# Redesigning a minibinder against a Lichenihabitans cupin

The target is a cupin domain-containing protein from Lichenihabitans.

Target sequence: MSVVVSPVPIAVAKTGVPLTLAPIVPEWVVSGAPVARNAILSHSKDWTAFTMEWDCTTGEFDWFYDLDETVHILEGSVILDDGHGPARHLGVGDIVFFPAGSRVRWRVETYVHKLAFFRQPFPKAMSFGLKVTRRLNRMARSAMGRAPASSGKAKGVA

Starting binder: QLTQEERLLRTFGQDFGEAAANAKDPAAAEEVEIAYKAFRRMTGQSVMSFEEFVEALKKLKAQQ

This is the structural model for those sequences.
């Protein structure tokens, strides 16, 4: 079997790259002075998916997710609370998925180091456009509904 | 010498500067929004608004 040269090169990264300061939104910090850092490891051409290495020191903060994020703990630990049951303790090897729209309390007792995989939720602009279109059509039908036109009233459940 | 934010803006300016210049077009605006969410996640989300991000990319494109 002959060797096939890939038309697109792969990107290889090893963990442990130098990290750069990436401050947590100050309004999200509950206590302590957590110092967060990150580095991008790879990304898709259009940035709809990317990978990141991140760490953080002692502190407690809320995180508000606008991207889907999968986390794999590389070192240390964290306590996570999303308000659905008891707080969760994660250590080395553990994996957690944060869907976009979630809010999670983080408590870092000493240190945590993670690998993260991100995905853009899809398609928010398309969903908004559909809602606006339906609203405009409903308004137009309501404005014309004073004339004897077909009922613009939603069929509801029928 | 350059901060992470400055390096990222230069990268996004090259890759999304034309889309930022055409951000009135919904497809172009969506591309810039994708870049903005990645940028925010990497740099600290309270520092720059979407509108400021768009203007920064347009300025970097104009300097080329």
């Amino acid at each position: 079997m002959s060797v096939v040269v890939s038309p697109v090169p792969i990107a290889v990264a090893k963990t442990g790259v130098p990290l750069t300061l990436a401050p947590i939104v100050p309004e999200w910090v509950v206590s302590g002075a957590p110092v967060a850092r990150n580095a991008i490891l790879s990304h898709s051409k259009d940035w709809t998916a990317f990978t990141m290495e991140w760490d953080c020191t002692t502190g407690e903060f809320d995180w508000f997710y606008d991207l889907d994020e999968t986390v794999h703990i590389l070192e240390g630990s964290v306590i996570l609370d999303d308000g659905h049951g008891p707080a969760r303790h994660l250590g080395v090897g553990d994996i957690v998925f944060f869907p976009a729209g979630s809010r999670v309390r983080w408590r870092v007792e000493t240190y945590v180091h993670k690998l993260a995989f991100f995905r853009q939720p899809f398609p928010k602009a398309m969903s908004f456009g559909l809602k606006v279109t339906r609203r405009l059509n409903r308004m137009a039908r309501s404005a014309m509904g004073r004339a004897p036109a077909s009922s613009g009233k939603a069929k509801g459940v029928a | 010498q350059l901060t992470q934010e400055e390096r990222l803006l230069r990268t996004f300016g090259q890759d999304f500067g034309e889309a930022a210049a055409n951000a009135k077009d919904p497809a172009a605006a969506e591309e810039v929004e994708i870049a903005y969410k990645a940028f925010r996640r990497m740099t600290g989300q309270s520092v720059m608004s979407f509108e400021e991000f768009v203007e920064a990319l347009k300025k970097l494109k104009a300097q080329q």

Every structure and binding outcome here comes from prediction, not measurement.

## Round 1: Q4E+R7K+K37Q+R40K

Carrying Q4E+R7K+K37Q+R40K, the binder is probably weaker than the starting design, which remains the working design. Binder Q4 touches target T20 and hydrogen-bonds to target N38, whereas E4 keeps neither contact. In the second helix, Q37 only grazes target L67, where lysine rested, though K40 preserves the salt bridge to target D66. Either loss could contribute.

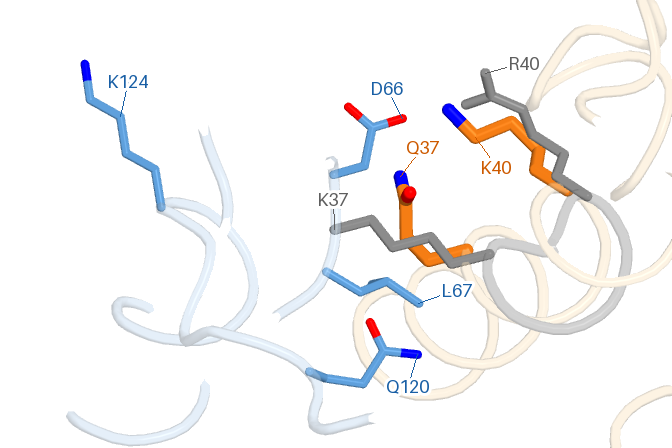
K37Q+R40K near target D66, L67 and Q120, with old side chains gray, new ones orange and target residues blue. These views use one predicted model apiece and draw its polar contacts as dashes; the text goes by what most predictions agree on, which may be fewer bonds.

## Round 2: R41V+M42P

R41V+M42P yields a binder predicted to grip more firmly, and it becomes the working design. At the end of the second helix, valine keeps arginine's contacts with target F50, M52 and F118 but gives up target W63 and a salt bridge to target E69. Removing a charge from these hydrophobic surroundings, close to positive target K114, may outweigh that loss. Binder P42 retains the backbone hydrogen bond to target N38 and may stiffen the loop.

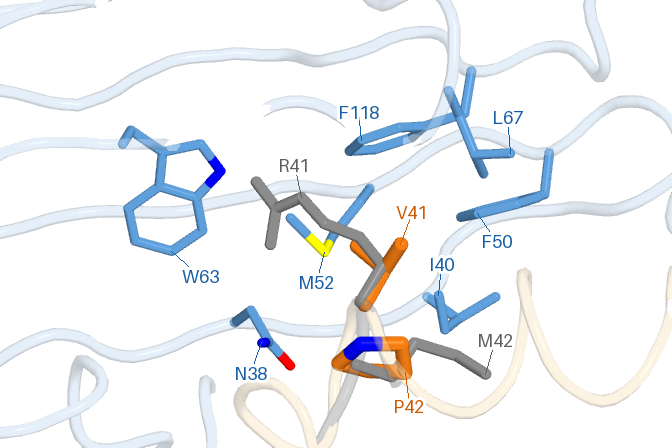
R41V+M42P beside target N38, I40, F50, M52 and F118.

## Round 3: R7M+F12I+E30L+A38Y

The R7M+F12I+E30L+A38Y substitutions sharply reduce predicted affinity, leaving no reliable pose, and are discarded. In the working design, binder F12 and A38 both meet target W47, with A38 also against target F50. Tyrosine may be too bulky there, although E30L also removes a hydrogen bond to the backbone of target K124.

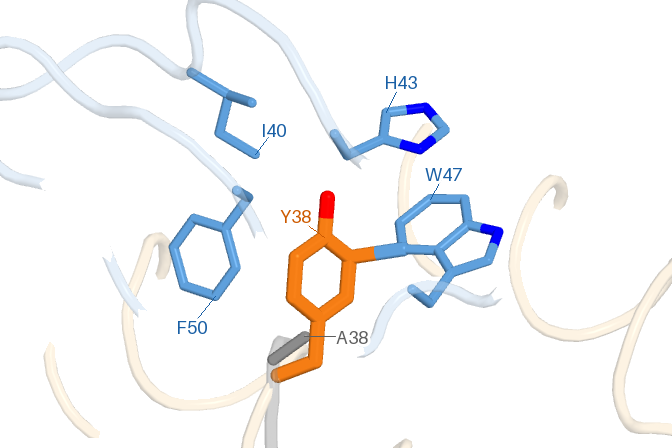
A38Y among target I40, H43, W47 and F50.

## Round 4: E33N+I34L+V41D

For the E33N+I34L+V41D variant, we'd expect binding far weaker than the working design's, and its placement is uncertain. Aspartate at binder position 41 would bring a charge against target F50, M52 and F118, a plausible penalty. I34L also reshapes a side chain touching target T48 and Q120. We keep the working design.

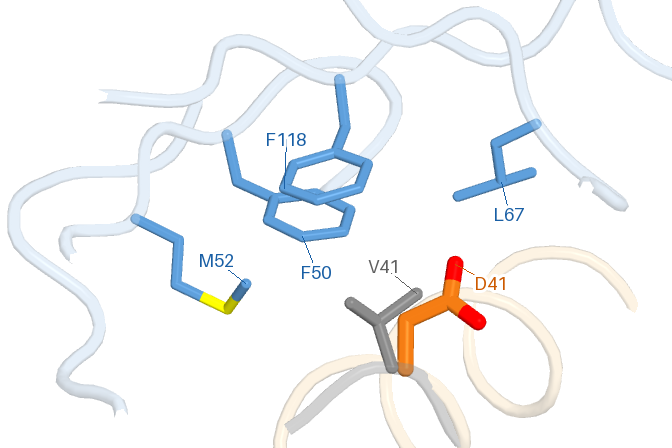
V41D overlaid on the earlier pose, with target F50, M52, L67 and F118.

## Round 5: Q4L+F16W

The binder bearing Q4L+F16W is predicted to stick far worse than the working design and is dropped. No dependable pose emerges. Leucine cannot reproduce binder Q4's hydrogen bond to target N38, and tryptophan may not fit where binder F16 meets target D46 and W47.

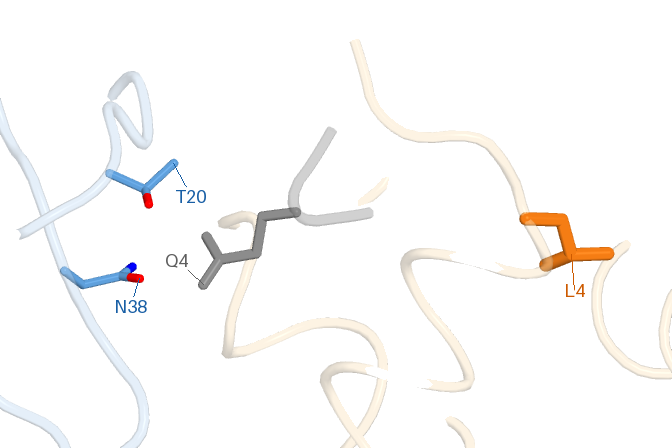
Q4L overlaid on the earlier pose, near target T20 and N38.

## Round 6: F12Y+K37H

With F12Y+K37H, the binder is probably much weaker, so the working design stands. The pose moves, though binder Y12 still lies against target W47. Binder H37 only skims target L67, suggesting that lysine's long carbon chain suits this hydrophobic neighbor better. That small change alone hardly explains so large a drop.

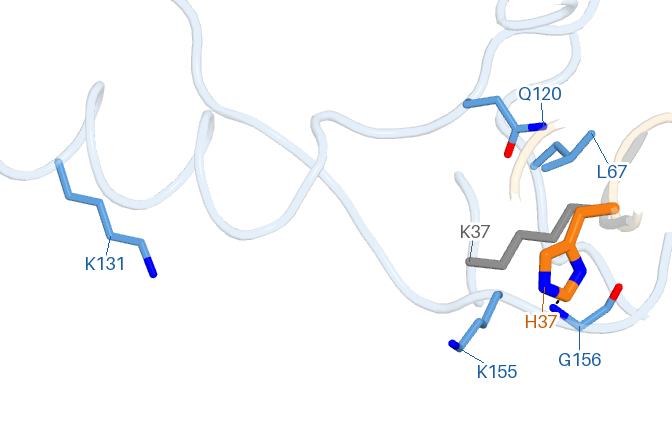
K37H near target L67 and Q120.

## Round 7: G13S+D15Q+A29R

G13S+D15Q+A29R gives a firmer predicted grip, and all three mutations enter the working design. Binder D15, in the first helix, had no stable partner, but the longer, neutral Q15 hydrogen-bonds to the backbone of target K45. That is a plausible gain, even as binder F16 loses touch with target D46. Binder S13 and R29 make no lasting contacts but might help stabilize the helices.

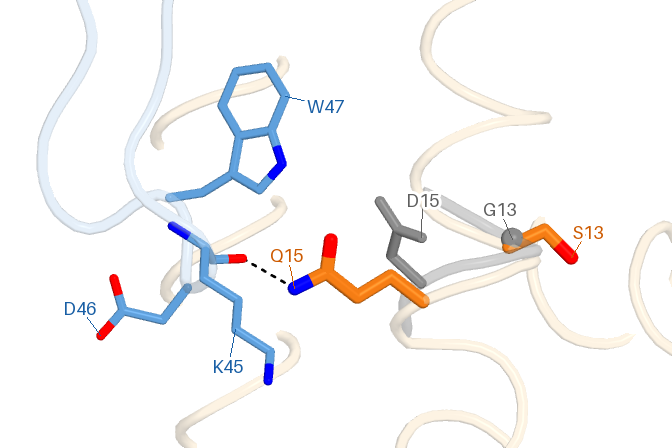
D15Q+G13S beside target K45, D46 and W47.

## Round 8: F16L+R40F

The F16L+R40F substitutions greatly lower predicted affinity and are set aside. The binder has no convincing placement. Binder R40 only brushes target D66 by now, so losing F16's aromatic ring against target W47 is the more obvious suspect, though the pair cannot be separated.

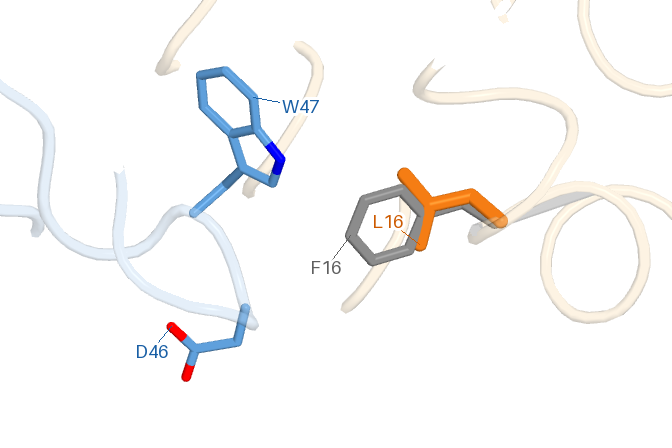
F16L overlaid on the earlier pose, with target D46 and W47.

## Round 9: Q1G+G44Y+V47K+Q63E

For Q1G+G44Y+V47K+Q63E, we'd expect stronger binding, and this becomes the working design. In the binder's loop, G44 scarcely reached target P23 and V25. Tyrosine nestles against target A22, P23 and W63 and hydrogen-bonds to target W54 and the A22 backbone, pairing a broad ring with a polar tip. The pose shifts, and binder Q45 leaves target W28. The other mutated positions make no steady contacts, so Y44 is the likeliest contributor.

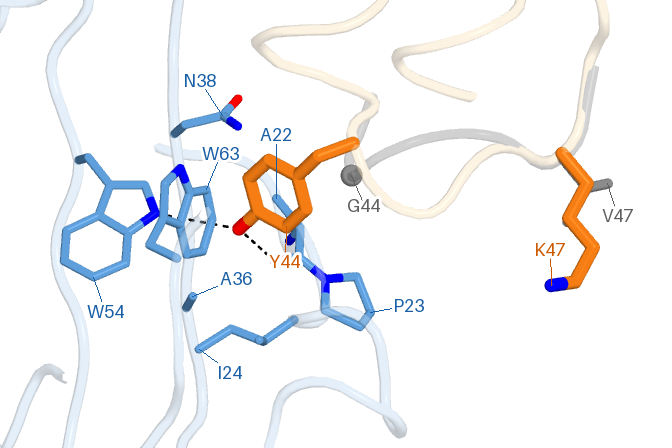
G44Y+V47K with target A22, P23, W54 and W63.

## Round 10: K37Q+A38F+Y44I

The binder bearing K37Q+A38F+Y44I is expected to stick far worse, with no trustworthy pose, and the working design stays. Isoleucine lacks binder Y44's ring and hydroxyl, phenylalanine may crowd target W47 and F50, and glutamine replaces the lysine lying along target L67 and Q120. Any of these could be costly.

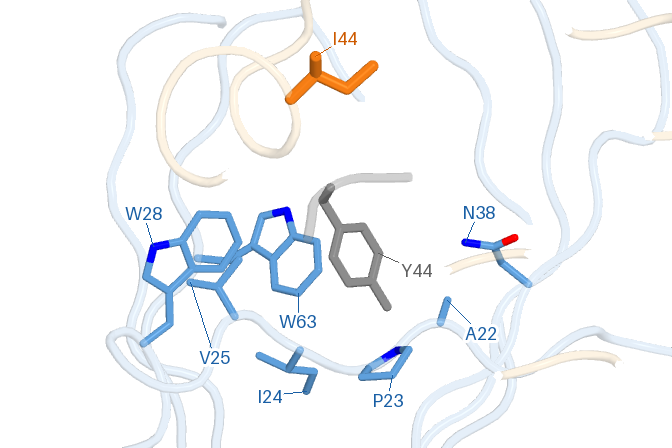
Y44I overlaid on the earlier pose, near target A22, P23 and W63.

## Round 11: E30K+V41Y+Q45L

Carrying E30K+V41Y+Q45L, the binder is probably far weaker than the working design and is not kept. Binder Y41 gains hydrogen bonds to the backbone of target D66 and L67 but loses target M52, while binder L45 settles against target P23 and P26. Binder K30 remains peripheral. Meanwhile, binder Y44 loses its bond to the target A22 backbone, so the new contacts may come at the expense of the loop's fit.

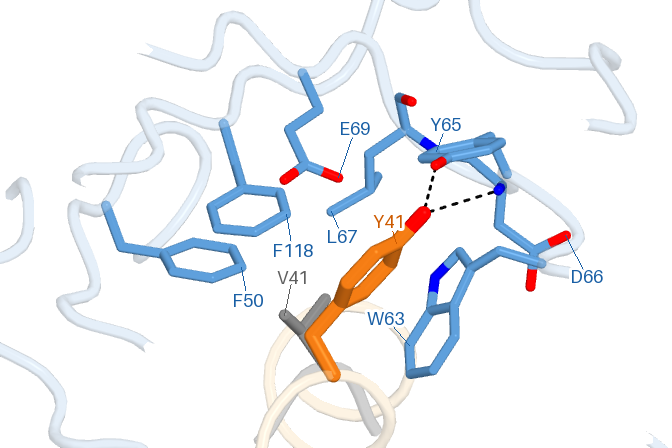
V41Y among target F50, D66, L67 and F118.

## Round 12: Q4M+F12Y+E30L+A38L

Q4M+F12Y+E30L+A38L yields a much looser predicted grip and an unresolved pose, so we retain the working design. Methionine gives up binder Q4's hydrogen-bonding amide, and binder positions 12 and 38 both grow beside target W47. Crowding there is a reasonable but untested explanation.

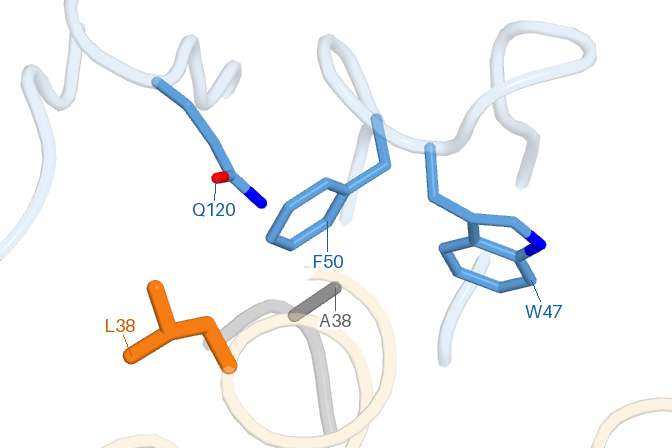
A38L overlaid on the earlier pose, with target W47, F50 and Q120.

## Round 13: Q15K+Y44V

The Q15K+Y44V substitutions reduce predicted affinity and are not adopted. Binder Q15 hydrogen-bonds to target W47 and the K45 backbone in the working design, whereas K15 merely grazes K45. Binder V44 touches target I24 and W63 without tyrosine's hydrogen bonds. Binder F16 regains target D46, but binder I34 loses its backbone bond to target Q120. The lost polar contacts probably explain the decline.

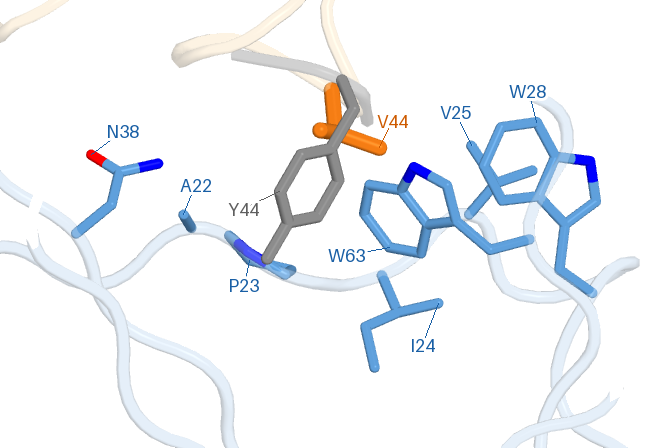
Y44V near target A22, P23, I24 and W63.

## Round 14: Q15M+F16M

For the Q15M+F16M variant, we'd expect far weaker binding, and the working design is unchanged. Its position on the target is doubtful. The methionines remove both binder Q15's amide and F16's ring, which likely loosens the first helix's hold around target W47.

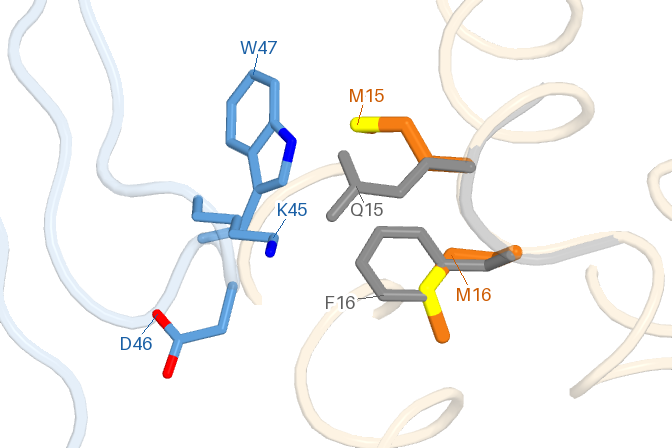
Q15M+F16M overlaid on the earlier pose, beside target K45, D46 and W47.

## Round 15: R7A+T11S+Y44F+Q45L

The binder bearing R7A+T11S+Y44F+Q45L is predicted to stick much worse than the working design and is left behind. Binder F44 still meets target P23 and W63 but, lacking a hydroxyl, bonds to neither target A22 nor W54. Binder L45 touches target P23, while A7 and S11 have no steady partners. The hydroxyl appears valuable, though binder Q15 also loses its bond to target W47.

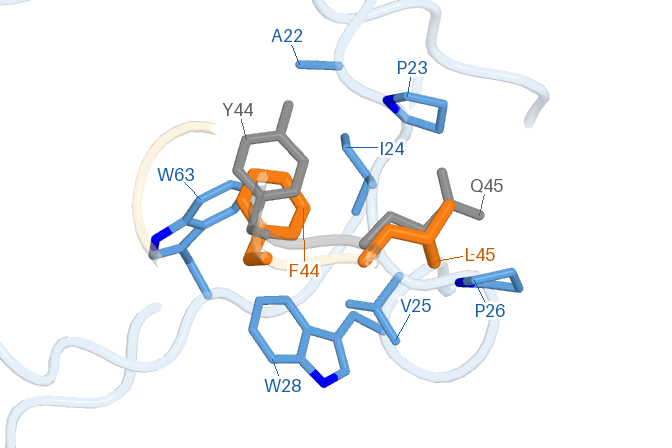
Y44F+Q45L with target A22, P23, I24 and W63.

## Round 16: F16L+E30R+A38N+Y44W

With F16L+E30R+A38N+Y44W, the binder is probably far weaker and finds no credible pose, so the working design holds. Tryptophan is unlikely to reproduce binder Y44's hydrogen-bond geometry. At the same time, binder position 16 loses its ring, and position 38 brings a larger, polar group against target W47 and F50.

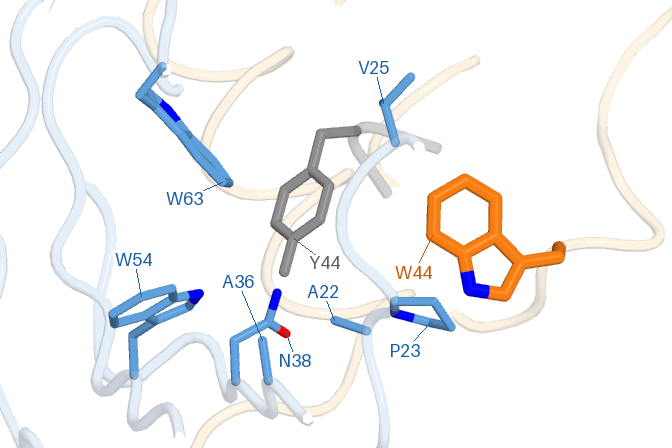
Y44W overlaid on the earlier pose, near target A22, P23, W54 and W63.

## Round 17: F12N+I34Y

F12N+I34Y yields a far weaker predicted grip, with no settled placement, and is discarded. Asparagine removes binder F12's ring from target W47, while tyrosine may overfill the space binder I34 occupies among target W47, T48 and Q120.

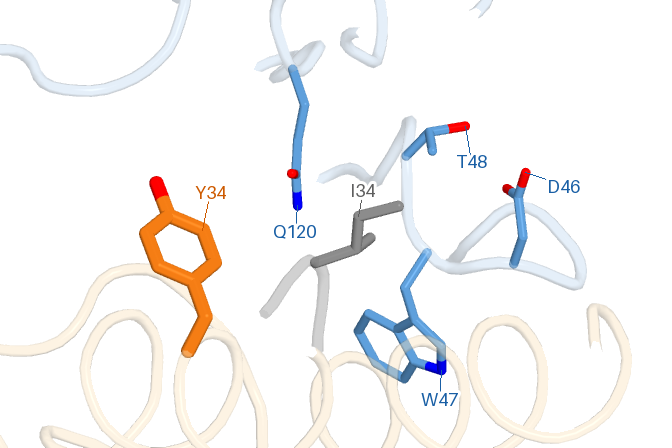
I34Y overlaid on the earlier pose, with target W47, T48 and Q120.

## The final design

The best design is the one from round 9, combining R41V+M42P, G13S+D15Q+A29R and Q1G+G44Y+V47K+Q63E. It is predicted to bind far better than the starting design, with a confidently modelled interface.

Final binder: GLTQEERLLRTFSQQFGEAAANAKDPAAREEVEIAYKAFRVPTYQSKMSFEEFVEALKKLKAEQ

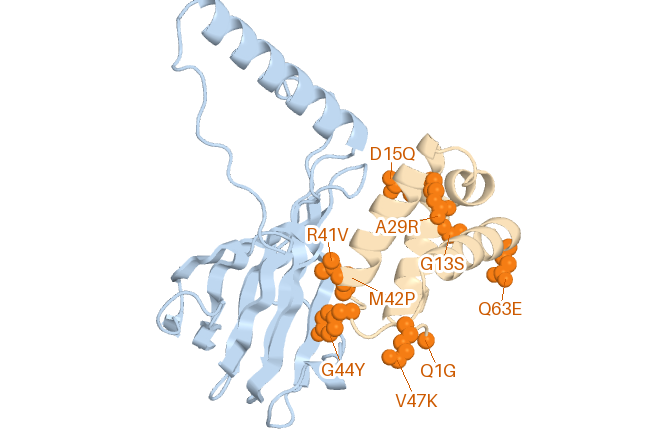
The final complex, with the target pale blue, the binder pale orange and side chains that differ from the start as orange spheres.

## What this target wants from a binder

The predictions favor surrounding target W47 with phenylalanines at binder positions 12 and 16, isoleucine at 34 and a small alanine at 38. They favor compact, hydrophobic binder V41 against target F50, M52, L67 and F118, followed by P42 beside target I40, and the long chain of binder K37 along target L67 and Q120.

For polar contacts, they favor binder Q4 bonding to target N38, and binder Q15 bonding to target W47 and the K45 backbone. Binder I34 and P42 add backbone bonds to target Q120 and N38, respectively. At binder position 44 they favor tyrosine, which lies against target P23 and W63 while bonding to target A22 and W54.

On the binder, the predictions argue against enlarging A38, putting charge or bulk at 41, replacing the phenylalanines, or sacrificing the hydrogen bonds at 4, 15 and 44. Every round changes several residues together, so these preferences remain inferences from combinations.